# Nanobody variants against a DUF4180 domain-containing protein

Target, a DUF4180 domain-containing protein from Bacteroidota: MKFEVKIEEIKGREVGEIQSPNILVNNLDDGLDLLGDIYYQGIEVLIMQEKNFHPTFFDLSNGTAGEILQKFSNFRMCLIIVCDFSNFTKKSMKDFIRESNKGDLINFVQSLEEAEHRV

Starting nanobody: QVQLVETGGGLVQPGGSLRLSCTASGFTIGDHFMNWVRQAPGKGLEWLSGIFGRSGSTYYADSVKGRFTISRDNAKNTLYLQMNSLQPDDTAVYFCARGPPPKRLSLMDYWGQGTQVTVSS

Computed backbone of the complex, before any changes:
Amino acid sequence: MKFEVKIEEIKGREVGEIQSPNILVNNLDDGLDLLGDIYYQGIEVLIMQEKNFHPTFFDLSNGTAGEILQKFSNFRMCLIIVCDFSNFTKKSMKDFIRESNKGDLINFVQSLEEAEHRV
Amino acid sequence: QVQLVETGGGLVQPGGSLRLSCTASGFTIGDHFMNWVRQAPGKGLEWLSGIFGRSGSTYYADSVKGRFTISRDNAKNTLYLQMNSLQPDDTAVYFCARGPPPKRLSLMDYWGQGTQVTVSS
């Protein structure tokens, strides 16, 4: 594994927080490989930071985020991304954040404390 | 019509080796989590190994790590299990299966019919 994961139980769920300053998801293949590794470790909720994703992940038109998230759903896993909302100026991404935050598959939050409450 | 067909089982002496094959039809194995699972006589299902992702990352149960090797040939749409240093308690029916390995809920949706491996002197 190229990075460390902090694992803890929150609200009866196995939660993993990625401990890397680096981009770990450069493309679809990276995202799928990460998902497999995290799933195999027994993690149910994955917490990552915005900086762990290549910026093109947040350009929804390329389909990468959608494919990765479909696999999260198939694996019964959830993703929480800690990010600065001011970095997302496109309407499509603002709408995606709002709609995603109504459910539990992927959530966008502004701090680690908020991520832990959201679990 | 999704179909998985295992071959390569048989009788082998302790310490021996076998290579199992699983040929898939109706889908592309490179797009799915593919697995080997076994069922020993009178026992439940035991997950052994899986392969997932476009890079082909591999995963192993502790009971077989170092002895068994999963691989795939995407051009032949075939999954393999190389089994070395076989012992009598490896005797089982071996299945290939599609889907993420079970943890809390079974997520595998297609299974082969299985191939018998018997390790006996």

The site was a helical surface where the target's Leu32, Gly36, Tyr39, Tyr40 and Phe75 formed a largely hydrophobic patch beside its acidic Asp29, Asp33 and Asp37. The starting nanobody met it with all three CDR loops and some framework residues.

All structures and outcomes were computed rather than measured, so every effect on binding is a prediction. Numbering is sequential along each chain and follows no antibody scheme. Every change was made in the nanobody, on the best design so far, called the current lead.

## Lys103Tyr

Lys103 in CDR3, which rested against target Gly42, became tyrosine. The design scored below the starting nanobody. Its binding mode could not be modeled reliably, so contacts offered no explanation.

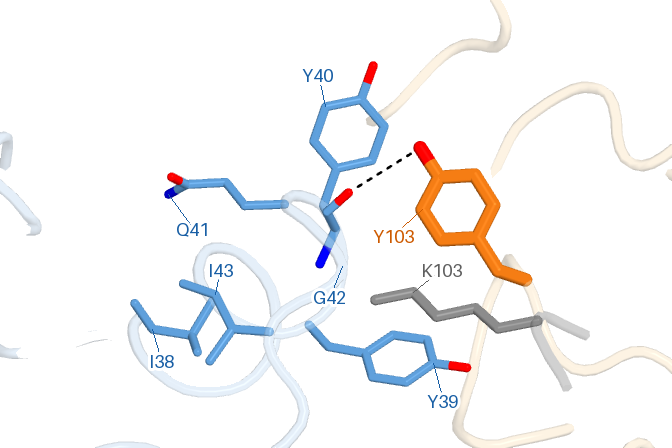
Lys103Tyr near target Tyr39, Tyr40 and Gly42, with the old side chain gray, the new one orange and target residues blue. Each close-up shows one of several predicted models, with close polar atoms joined by dashes; the description keeps to bonds found in a majority of the models.

## Phe52Leu and Ser57Leu

Leucine replaced two CDR2 residues: Phe52, which lay against target Leu32, Gly36 and Phe75, and Ser57, which grazed target Asp33. Together they were predicted to impair binding. No dependable pose emerged. Losing an aromatic ring from the hydrophobic patch may have mattered, but neither change was tested alone.

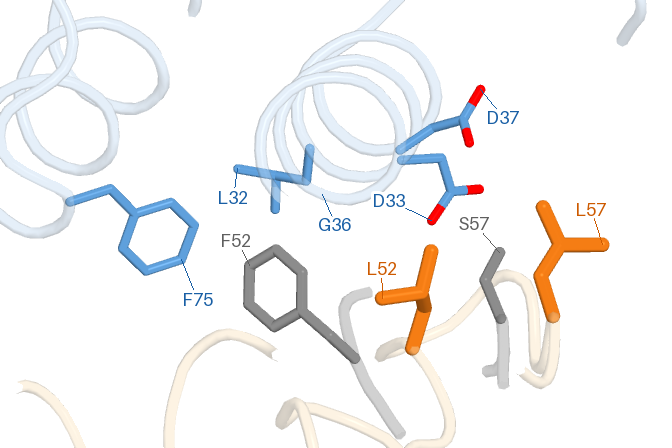
Phe52Leu and Ser57Leu with target Leu32, Asp33, Gly36 and Phe75.

## Arg54Ala

Arg54 in CDR2 touched target Asp29 and formed a salt bridge with it. Shortening it to alanine gave a design that was superior by the score and became the current lead.

Ala54 still touched Asp29, and its backbone hydrogen-bonded to target Asp33. Nanobody Phe33 gained contact with target Gly36 and Tyr39, and nanobody Phe52 with target Leu35, while nanobody Leu107 left target Arg76. The smaller residue may have let the loops settle closer, outweighing the lost charge pair.

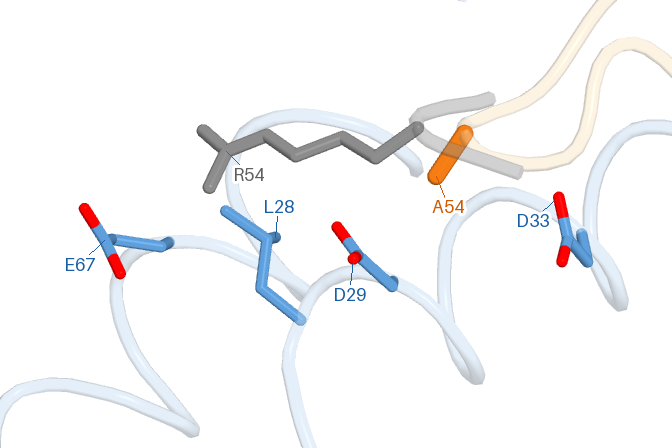
Arg54Ala beside target Asp29 and Asp33.

## Pro100Gly and Leu105Pro

In CDR3, glycine replaced Pro100, which leaned on target Tyr39, and proline replaced Leu105, which had no lasting target contact. The pair was expected to enhance affinity and was carried forward.

The Gly100 backbone hydrogen-bonded to target Tyr39, and nanobody Pro102 reached target Tyr40, while Pro105 stayed uninvolved. Moving a rigid residue along the loop may have reshaped it favorably, though the separate contributions remained unknown.

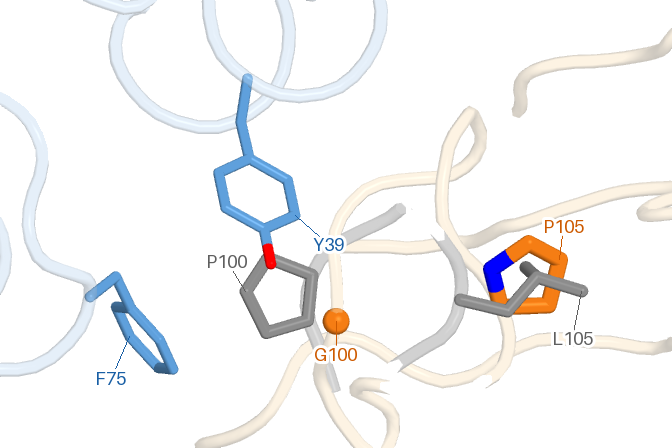
Pro100Gly and Leu105Pro with target Tyr39 and Phe75.

## Ala54Arg and Ser57His

Ala54, in contact with target Asp29 and Asp33, returned to arginine, while Ser57, now brushing target Asp37, became histidine. This design was inferior to the current lead by the score.

Arg54 restored the salt bridge and His57 met target Asp33, but the backbones of nanobody residues 54 and 55 lost their hydrogen bonds to that aspartate. Those bonds may have been worth more than the new contacts.

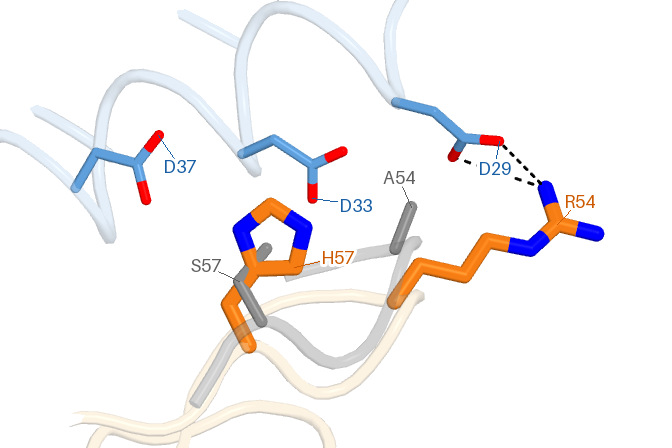
Ala54Arg and Ser57His near target Asp29, Asp33 and Asp37.

## Ile51Pro

Proline replaced CDR2 Ile51, whose backbone hydrogen-bonded to target Tyr40. The change was predicted to impair binding.

That bond survived, but nanobody Asn35 lost its own to Tyr40. New links from nanobody Gly99 to target Tyr39 and from nanobody Arg104 to target Glu44 did not compensate. Proline, which restricts the backbone, may have distorted the surface holding Tyr40.

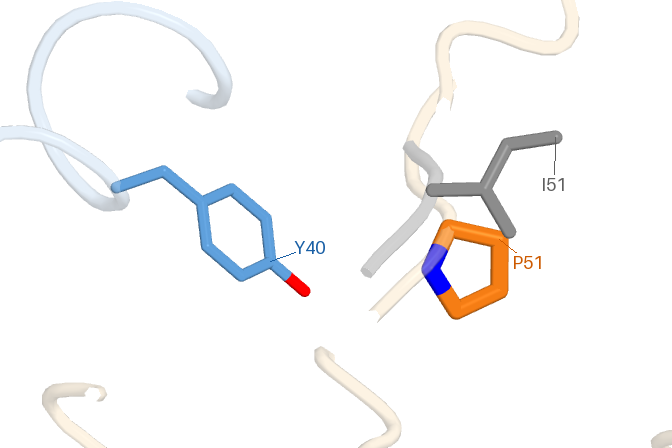
Ile51Pro beside target Tyr40.

## Gly30Ser and Phe52Gly

Gly30 in CDR1, with no persistent target contact, became serine. Phe52, then touching target Leu35, Gly36 and Phe75, became glycine. The result scored below the current lead.

Neither new residue engaged the target steadily, and nanobody Ile51 lost its backbone bond to target Tyr40. Removing the ring was the likelier cause, although it was not isolated.

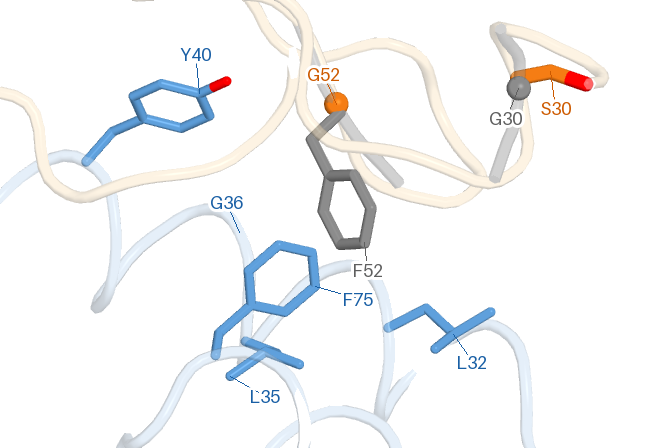
Phe52Gly and Gly30Ser with target Leu35, Gly36, Tyr40 and Phe75.

## Phe33Tyr

Phe33 in CDR1 sat among target Leu35, Tyr39, Tyr40 and Phe75. Changing it to tyrosine was expected to reduce affinity sharply.

The complex could not be modeled with confidence. One plausible reason was that these hydrophobic surroundings had little room for a hydroxyl, which is also costly to bury without a hydrogen-bond partner.

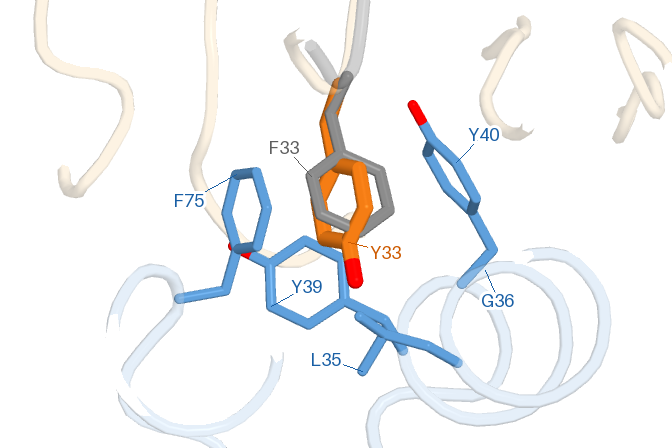
Phe33Tyr among target Leu35, Tyr39, Tyr40 and Phe75.

## Tyr59Ser

Tyr59 in CDR2 lay across target Gly36, Asp37 and Tyr40, hydrogen-bonding to the backbone and side chain of Asp37. With serine there, the design scored far below the current lead.

Ser59 retained only the Tyr40 contact, and nanobody Met34 and Asn35 lost their hydrogen bonds to that residue. The ring at 59 probably both covered the helix and helped position target Tyr40.

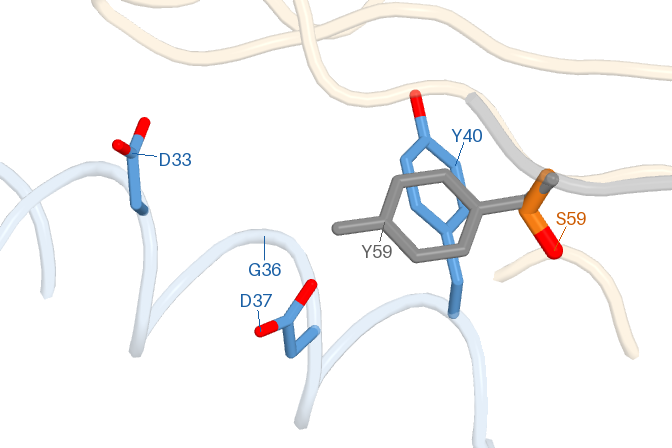
Tyr59Ser with target Gly36, Asp37 and Tyr40.

## Tyr59Phe and Pro102Leu

Tyr59, hydrogen-bonded to target Asp37, became phenylalanine, and CDR3 Pro102, touching target Tyr39 and Tyr40, became leucine. The design scored about level with the current lead and was not adopted.

Both residues preserved the packing, although Phe59 lacked the hydrogen bonds. This suggested that the ring mattered more than its hydroxyl, unless Leu102 or a new backbone bond from nanobody Gly99 to target Tyr39 masked a loss.

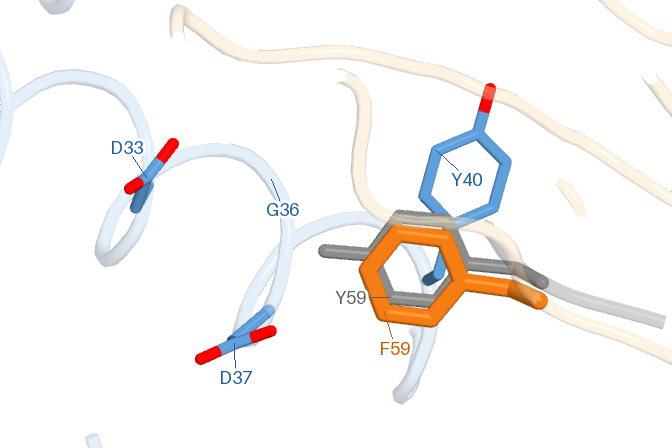
Tyr59Phe with target Gly36, Asp37 and Tyr40.

## Ser57Asn

Asparagine replaced Ser57, which only skimmed target Asp37. The change was predicted to improve binding, and this design became the current lead.

Asn57 made light contact with target Asp33 and Asp37. Nanobody Phe52 regained target Leu32, while nanobody Ile51 lost its bond to target Tyr40. These small shifts did not clearly explain the gain.

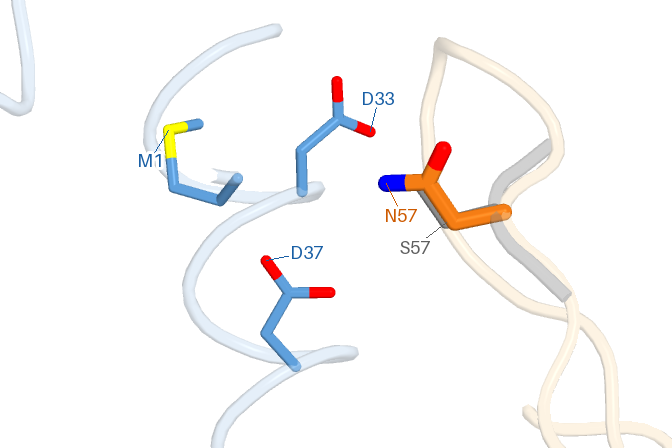
Ser57Asn near target Asp33 and Asp37.

## Phe33Tyr and Ala54Ile

Phe33, surrounded by target Leu35, Gly36, Tyr39, Tyr40 and Phe75, became tyrosine, and Ala54, beside target Asp29 and Asp33, became isoleucine. By the score, the design was far inferior to the current lead.

Ile54 kept alanine's contacts, whereas Tyr33 lost target Leu35. Tyrosine's earlier result made it the likelier cause, leaving isoleucine's effect unresolved.

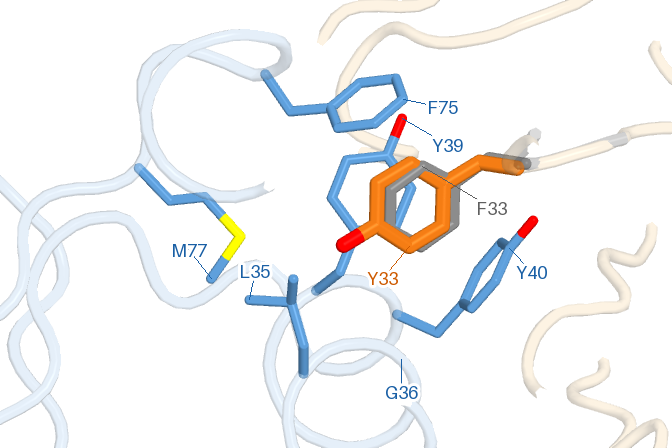
Phe33Tyr among target Leu35, Gly36, Tyr39, Tyr40 and Phe75.

## Ala54Gly

Ala54, resting on target Asp29 and bonded through its backbone to target Asp33, was trimmed to glycine. This was expected to reduce affinity.

Gly54 only brushed target Asp29, Leu32 and Asp33, and the hydrogen bond disappeared. Alanine's methyl group probably supplied packing and steadied the backbone.

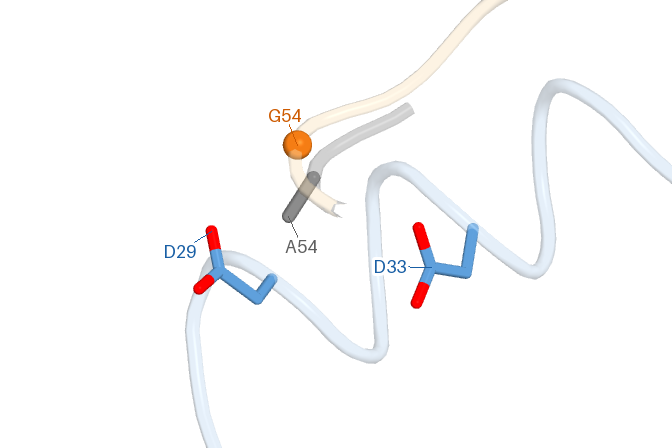
Ala54Gly beside target Asp29 and Asp33.

## Tyr59Arg

Arginine replaced Tyr59, whose ring covered target Gly36, Asp37 and Tyr40. The change was predicted to impair binding severely.

Arg59 formed a salt bridge with target Asp37 and still touched Tyr40, but no longer packed against Gly36 or Asp37. Complementary charge was apparently a poor substitute for a flat ring over the helix.

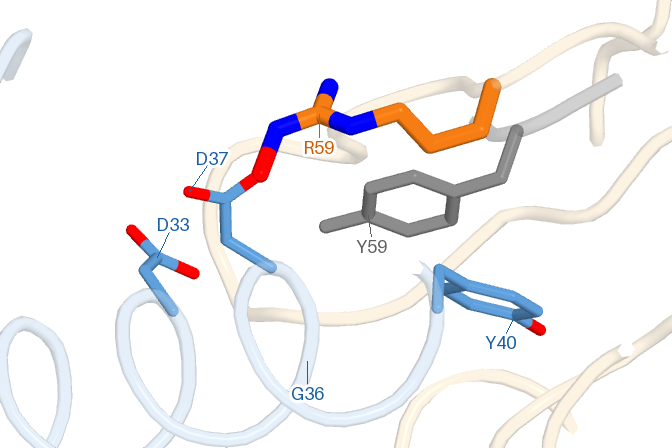
Tyr59Arg with target Gly36, Asp37 and Tyr40.

## Pro101Ile

Pro101 in CDR3, in marginal contact with target Tyr39, became isoleucine. Predicted binding was essentially unchanged, so proline stayed.

Ile101 packed more fully against Tyr39, and nanobody Ile51 regained its bond to target Tyr40. However, nanobody Asp31 lost its bond to target Lys71, and nanobody Phe52 left target Leu32. Gains and losses may have canceled.

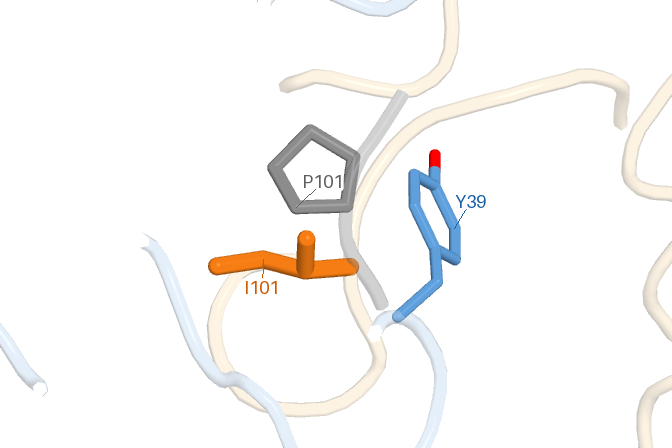
Pro101Ile beside target Tyr39.

## Ala54Arg

Ala54, still contacting target Asp29 and Asp33, was changed to arginine on its own. The design scored below the current lead.

The salt bridge to target Asp29 returned, again at the expense of backbone bonds from nanobody residues 54 and 55 to target Asp33. Arginine alone therefore seemed enough to unsettle this part of CDR2.

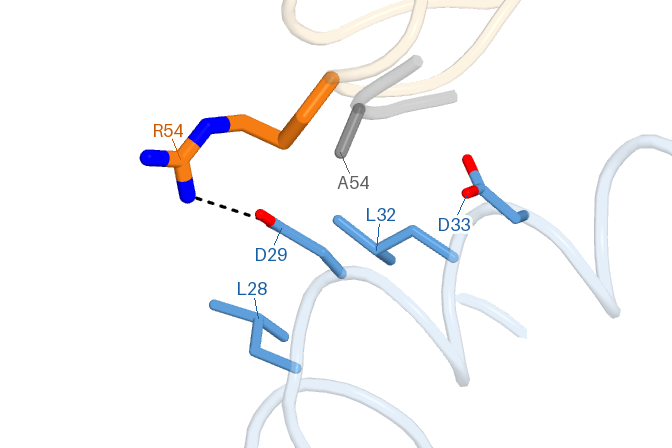
Ala54Arg near target Asp29, Leu32 and Asp33.

## The resulting nanobody

The best design overall carried Arg54Ala, Ser57Asn, Pro100Gly and Leu105Pro. It scored far above the start, and its interface was predicted with moderate confidence.

Its sequence: QVQLVETGGGLVQPGGSLRLSCTASGFTIGDHFMNWVRQAPGKGLEWLSGIFGASGNTYYADSVKGRFTISRDNAKNTLYLQMNSLQPDDTAVYFCARGGPPKRPSLMDYWGQGTQVTVSS

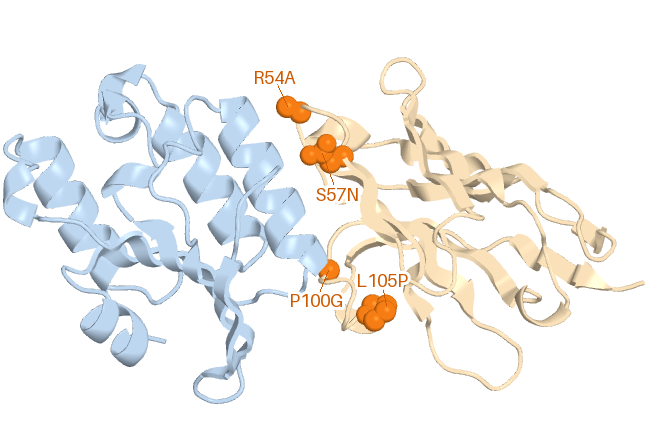
The whole complex, with the target pale blue, the nanobody pale orange and side chains that differ from the start as orange spheres.

## What this target wants from a binder

The predictions favored aromatic rings at nanobody positions 33, 52 and 59, covering the target helix around Gly36 and Tyr40. Phenylalanine suited 33 and apparently 52, although 52 was varied only in paired changes. Tyrosine suited 59, where phenylalanine might also serve. Nanobody Asn35 and Trp47 also held target Tyr40 but were never varied.

Along the acidic edge, the predictions favored neutral nanobody residues: alanine at 54, which allowed backbone bonds to target Asp33, and asparagine at 57. In CDR3 they favored Gly100 together with Pro105, while position 101 tolerated isoleucine.

They argued against a hydroxyl at nanobody position 33, losing the ring at 59 and probably 52, arginine or glycine at 54, proline at 51 and tyrosine at 103. Salt bridges to the target's aspartates did not repay the modeled packing or backbone bonds they displaced.